# Side chains at the interface of a minibinder and a bacterial phosphatase

The starting design was a 93-residue minibinder that laid its third helix across the target's loops, with its first strand and first helix touching nearby. The target was a phosphotyrosine protein phosphatase I domain-containing protein from the Terrabacteria group. All structures and binding outcomes here were computed, not measured in an assay.

Target sequence: MSKFQKVIFVCTGNTCRSPMAEVLFKSLQSDNSIQVLSRGLVVLFPEPSNPKAETVLKSHNLILENHTATPLMAEDIDDATLILAMTQSQKNNIIEDFGHPENVFTLKGFVGEEGDVTDPYGGDLIDYENCFAQLARLVKKTVIKINELD

Starting binder: MKVERFPKGAKWKDKSGEYRLDVEISSEDGKLSFEIILYDKNGNILFSEKGETEEELKILSPEFYNVPEEMRDIIRSILEQYSFYYPRFIRRQ

Here is the predicted structure of the unmutated complex.
Amino acid sequence: MSKFQKVIFVCTGNTCRSPMAEVLFKSLQSDNSIQVLSRGLVVLFPEPSNPKAETVLKSHNLILENHTATPLMAEDIDDATLILAMTQSQKNNIIEDFGHPENVFTLKGFVGEEGDVTDPYGGDLIDYENCFAQLARLVKKTVIKINELD
Amino acid sequence: MKVERFPKGAKWKDKSGEYRLDVEISSEDGKLSFEIILYDKNGNILFSEKGETEEELKILSPEFYNVPEEMRDIIRSILEQYSFYYPRFIRRQ
């Protein structure tokens, strides 16, 4: 039985890193026992994901179905919710604004690594592919770790 | 952290300080023209850039890397959101 019933991936805009992580988690989960979402900390427009992120996902036979950039809200979070931010500053801001310090990690920190998943914006398609590859590795470790807890 | 959105930019406050990012964007004949200015809480300019692009708004100045990493991530996300969605936003008015 998993300690967590919900996983939320968080980045700043919810247009690239967190939607890619969400889709990756869905593809790696053998059942749908854990709800997975993605959210943003600074969402100015409720629009679809970044086109380069969509292109990279499509090239790996993954799709963001009906994704709309959505802000993280207090209603999204309870004691069974694992929150995985892309950067340390995002983690710190989430804890400050929403609490739940025992449930908030950086994606790398959750799997025992150091550093951040940096925003590929401003780069070309290769930079987005590298971000996807990094997320794929980290999310696979995340699924394994969640299955080992409790 | 709270982000206040207004028509041409955003304002936010976190543990490292208070900031205001002013963004002016226009679109004509498939080109985006922009000017951005980052201010601290006292009104000092920490960074500015202007330019023109047919693609995404980008920061080209090396001085951008003197901006704190936390702020760089926020600035990139704001520029992405204005770049990608701004033409659709204008057309819906």

Along that third helix, Asp73 paired with target Arg17, Ser77 hydrogen bonded to the backbone of target Gly13, and Glu80 hydrogen bonded to target Thr15 and Asn50. Binder Ile78, Gln81 and Tyr82 lay against a hydrophobic target loop carrying Val42, Leu44 and Phe45.

## Helix 1 and the contacts at target Leu44

Changing binder Glu56 to Val left a far weaker predicted binder than the start. From helix 1, the glutamate had formed a salt bridge with target Lys52 and rested against target Tyr121. The candidate could not be placed reliably on the target, perhaps because short, uncharged valine could not replace that ion pair.

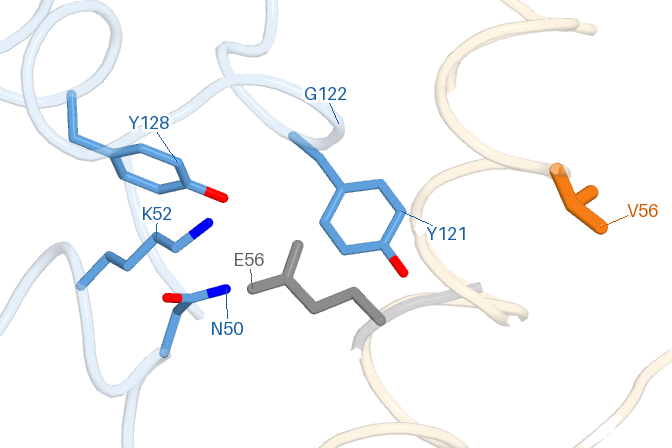
Binder Glu56 to Val, overlaid on the earlier pose near target Lys52 and Tyr121, with the old side chain gray, the new one orange and target residues blue. Here and below, any dashes link polar atoms that lie close in one sampled model; the text follows the consensus of the predictions, so the two can differ.

For predicted binding, binder Gln81 to Lys was severely detrimental. This helix 3 glutamine had hydrogen bonded to the backbone of target Val42 and Leu44 while lying against Leu44 and Phe45. No dependable complex emerged. An amide can both donate and accept hydrogen bonds, whereas lysine only donates, and its charge probably suited the hydrophobic loop poorly.

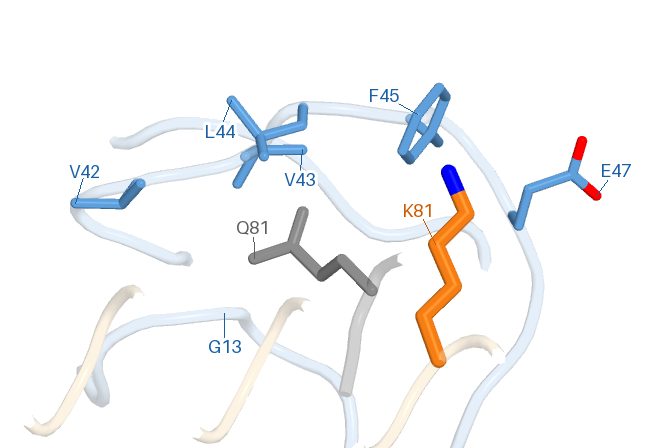
Binder Gln81 to Lys, overlaid on the earlier pose beside target Val42, Leu44 and Phe45.

Combining binder Lys58 to Glu, Gln81 to His and Tyr85 to Leu gave a large predicted loss against the start. Lys58 had touched target Gly122, and Tyr85 had leaned on target Phe45 and Glu47. The new binding mode was uncertain. Disturbing the hydrogen bonds of Gln81 was a plausible cause, but any of the changes could have contributed.

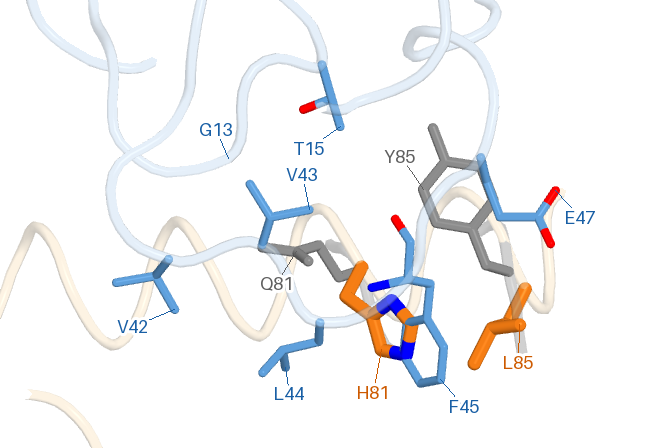
Binder Gln81 to His and Tyr85 to Leu, overlaid on the earlier pose near target Leu44, Phe45 and Glu47.

Changing binder Glu56 to Asp made the modelled binding much weaker, with no trustworthy placement. Aspartate kept the charge but was one methylene shorter. Together with the valine result, this suggested that the starting pose needed an acid long enough to reach target Lys52.

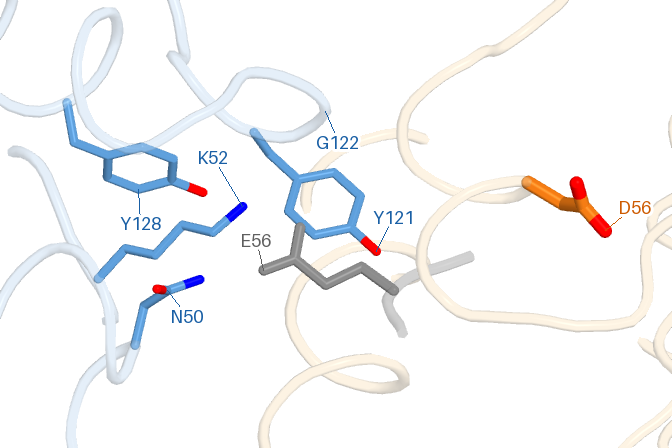
Binder Glu56 to Asp, overlaid on the earlier pose near target Lys52 and Tyr121.

## The strands and the flank of helix 3

Binder Arg5 to Gln was predicted to be beneficial, and this candidate became the best design so far. On strand 1, arginine had hydrogen bonded to the backbone of target Leu44 and touched Leu44 and Phe45, while glutamine made no lasting contact. Elsewhere, binder Lys15 gained a salt bridge to target Asp97, and binder Tyr85 lost contact with target Glu47. These contacts did not clearly explain the gain.

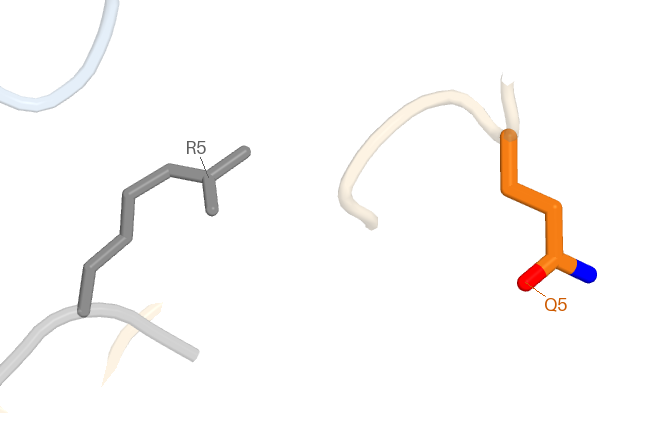
Binder Arg5 to Gln, with the old binder overlaid on the new pose and no target residue near enough to draw.

Against that new best, binder Leu79 to Arg produced a large computed loss. The helix 3 leucine had only grazed target Tyr121, so its contacts offered little explanation for why the candidate could no longer be positioned reliably.

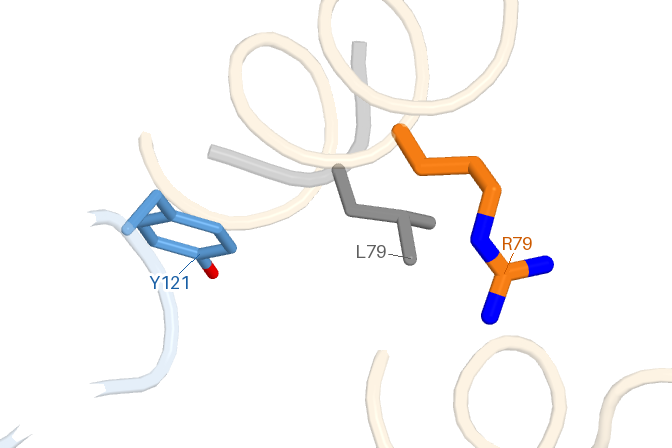
Binder Leu79 to Arg beside target Tyr121.

Changing binder Glu69 to Arg, Ile78 to Met and Gln81 to Glu left a much weaker predicted binder, without a credible pose. Glu69 had sat near the like charge of target Asp116, so reversing it might have been expected to help. However, methionine altered a side chain resting on target Leu44, and a charged Glu81 could not donate hydrogen bonds to the target backbone. Their separate effects were unresolved.

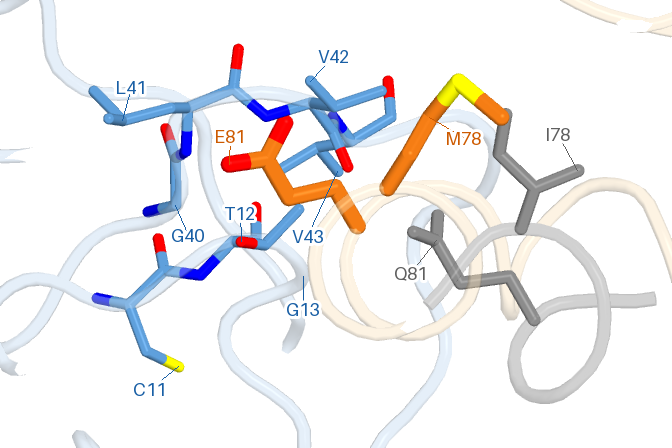
Binder Gln81 to Glu and Ile78 to Met, overlaid on the earlier pose near target Thr12, Gly13 and Val42.

Together, binder Asp14 to Ile, Arg76 to Gly and Leu79 to Arg were beneficial for predicted binding, and all three joined Gln5 in the best design so far. On strand 2, Asp14 had made no stable contact, but Ile14 settled against target Val42. Arg76 had rested on target Tyr121, which Gly76 only brushed, as did both the old and new residues at binder position 79.

The pose also shifted. Binder Trp12 met target Leu44, binder Ile25 met target Phe45, and binder Ser16 hydrogen bonded to target Asn93. Meanwhile, binder Glu56 left target Lys52 and Tyr121, and binder Lys15 left target Asp97. Broader cover of the hydrophobic loop may have outweighed those losses, though no single change could be credited. Arg79, harmful alone, was perhaps tolerated because the neighbouring positive charge of Arg76 was gone.

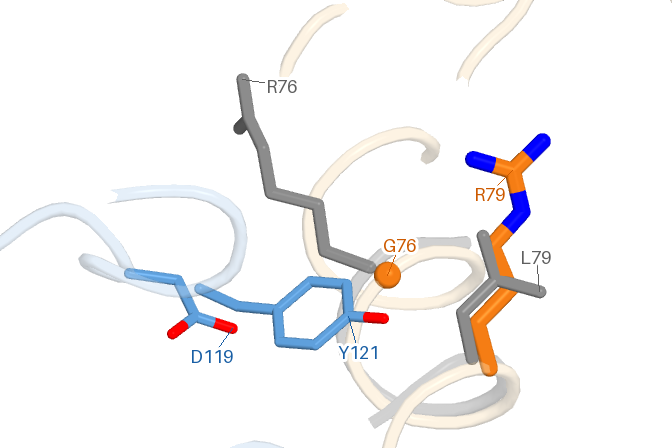
Binder Arg76 to Gly and Leu79 to Arg near target Asp119 and Tyr121.

Compared with that design, binder Glu70 to Tyr, Ile74 to Leu and Gly76 to Met amounted to a large predicted loss. Tyr70 kept the contact with target Ser89, Leu74 pressed on target Val42 where isoleucine had only skimmed it, and Met76 lay against target Tyr121. However, binder Asp73 lost its bonds to target Thr12 and Arg17, and binder Glu80 replaced it as the acid close to target Asp119. The extra packing apparently could not pay for the disrupted polar contacts.

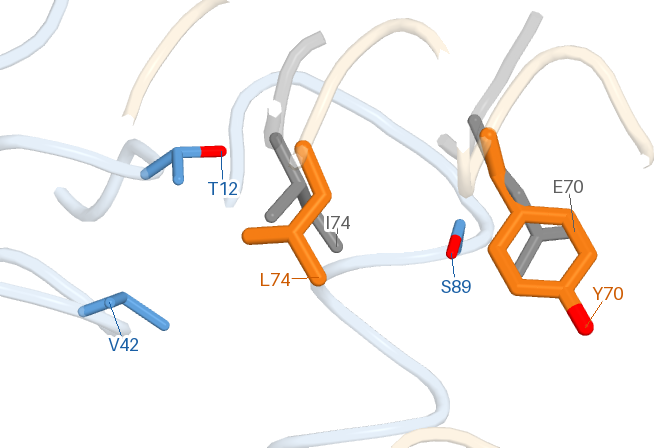
Binder Ile74 to Leu and Glu70 to Tyr near target Thr12, Val42 and Ser89.

Changing binder Ile25 to Leu left a binder predicted to be about equally good, and Ile25 was kept. Both side chains reached from strand 3 to target Phe45, suggesting that this hydrophobic contact was fairly indifferent to branching.

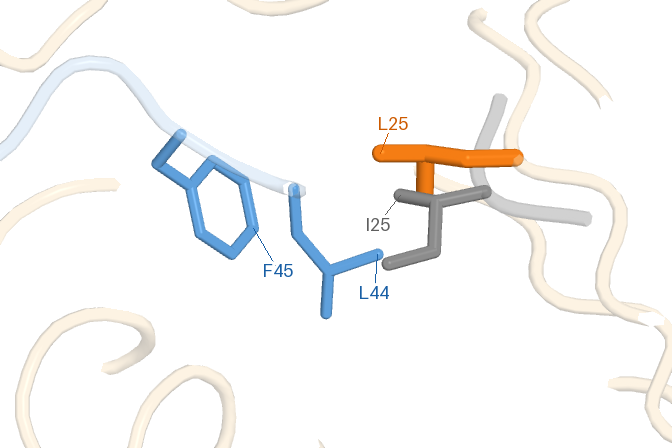
Binder Ile25 to Leu beside target Leu44 and Phe45, with the old binder overlaid on the new pose.

## The central face of helix 3

The combination of binder Gln81 to Lys, Phe84 to Leu and Tyr85 to Glu was strongly detrimental to modelled binding, and the placement became unreliable. Phe84 had covered target Glu47, Asn50 and Pro51, and Tyr85 had touched target Phe45. Losing both rings may have hurt, although replacing the backbone-bonding Gln81 with lysine had been enough to undermine the starting design.

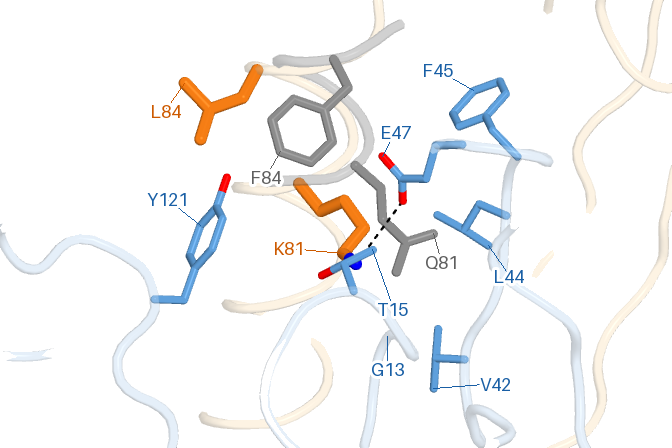
Binder Gln81 to Lys and Phe84 to Leu near target Val42, Leu44, Phe45 and Glu47.

The computed outcome for binder Met1 to Leu, Asp73 to Tyr and Ser77 to Leu was a heavy loss, with no convincing complex. Met1 had touched target Val42, Asp73 had bonded to target Thr12 and Arg17, and Ser77 to the backbone of target Gly13. Bulky replacements for the two small polar residues probably broke those bonds and crowded the loop, but neither was tested alone.

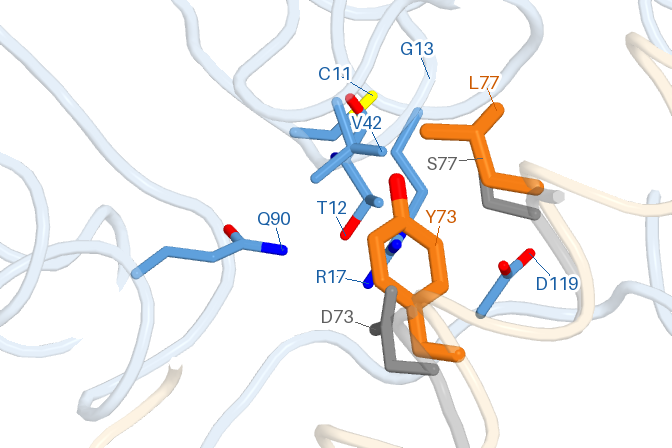
Binder Asp73 to Tyr and Ser77 to Leu, overlaid on the earlier pose near target Thr12, Gly13 and Arg17.

Changing binder Glu80 to His made for a far weaker predicted binder. Histidine still lay against target Tyr121 but lost the glutamate's hydrogen bonds to target Thr15 and Asn50. As the only change, it pointed fairly directly to the value of a carboxylate accepting bonds from both partners.

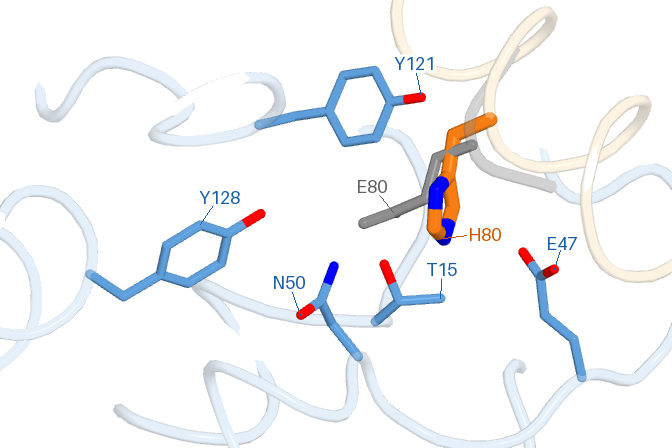
Binder Glu80 to His among target Thr15, Asn50 and Tyr121.

For expected binding, binder Trp12 to Leu, Asp73 to Glu and Gln81 to Asn were together highly detrimental. Leu12 still touched target Leu44. Glu73 kept the salt bridge to target Arg17, but lost the bond to target Thr12 and pressed against target Asp119. The shorter Asn81 traded the backbone of target Val42 and Leu44 for bonds to Glu47 and the backbone of Phe45.

Binder Ser77 also lost its bond to target Gly13, binder Phe84 left target Asn50 and Pro51, and binder Glu80 neared the like charge of target Glu47. Side-chain length seemed to matter even with the functional groups preserved, though the tryptophan change could have shared the blame.

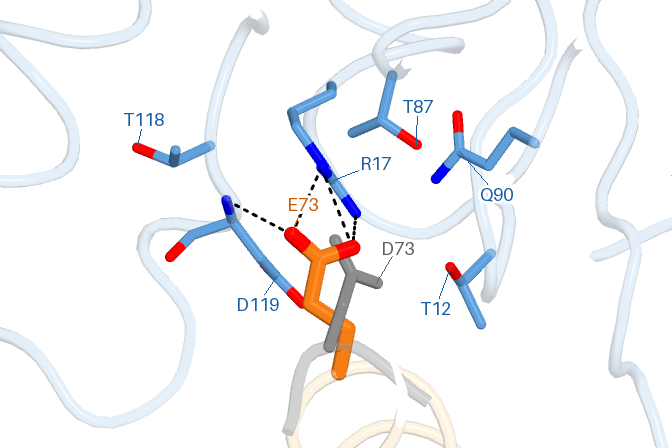
Binder Asp73 to Glu near target Thr12, Arg17 and Asp119.

Relative to the best design so far, binder Trp12 to Leu, Asp73 to Ser and Gly76 to Glu gave a large predicted loss. Leu12 again stayed on target Leu44, but neither Ser73 nor Glu76 held a consistent contact, and binder Ser77 lost its bond to target Gly13. Giving up the aspartate's bonds to target Thr12 and Arg17 was a likely contributor.

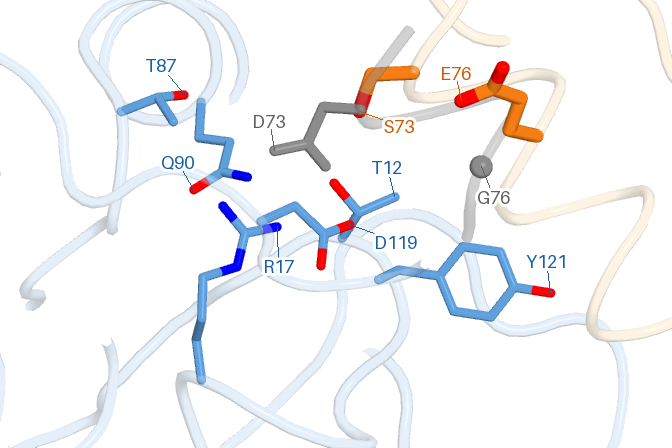
Binder Asp73 to Ser and Gly76 to Glu near target Thr12, Arg17, Asp119 and Tyr121.

## The whole interface

The best design overall carried Arg5 to Gln, Asp14 to Ile, Arg76 to Gly and Leu79 to Arg. It was predicted to bind far better than the start, with a confidently modelled interface.

Final binder: MKVEQFPKGAKWKIKSGEYRLDVEISSEDGKLSFEIILYDKNGNILFSEKGETEEELKILSPEFYNVPEEMRDIIGSIREQYSFYYPRFIRRQ

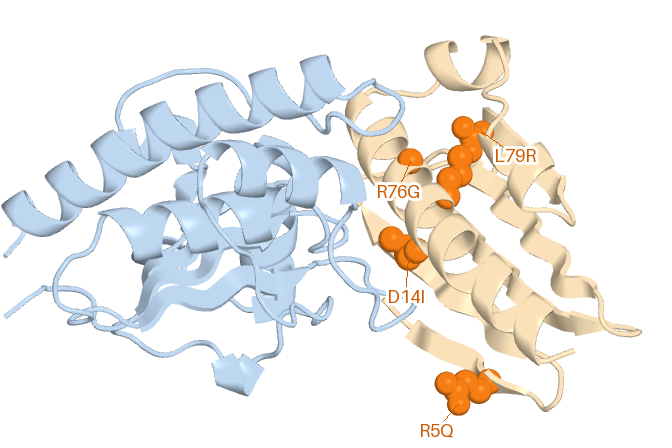
The final complex, with the target pale blue, the binder pale orange and side chains differing from the start as orange spheres.

The predictions favored a precisely sized polar face on binder helix 3: Asp73 for target Thr12 and Arg17, a small Ser77 for the backbone of target Gly13, Glu80 for target Thr15 and Asn50, and the neutral amide of Gln81 for the backbone of target Val42 and Leu44. Single changes supported Glu80 and Gln81, while the case for Asp73 and Ser77 rested on combinations.

Around that face, the favored design covered target Val42, Leu44 and Phe45 with hydrophobic side chains at binder positions 12, 14, 25, 78 and 85, and set binder Phe84 against target Pro51. Either isoleucine or leucine served at position 25. Binder Glu56 mattered in the starting pose, and the effect of binder Arg79 depended on its accompanying changes. The predictions argued against resizing the central polar residues, putting a charge at binder position 81, or adding packing at the expense of their bonds.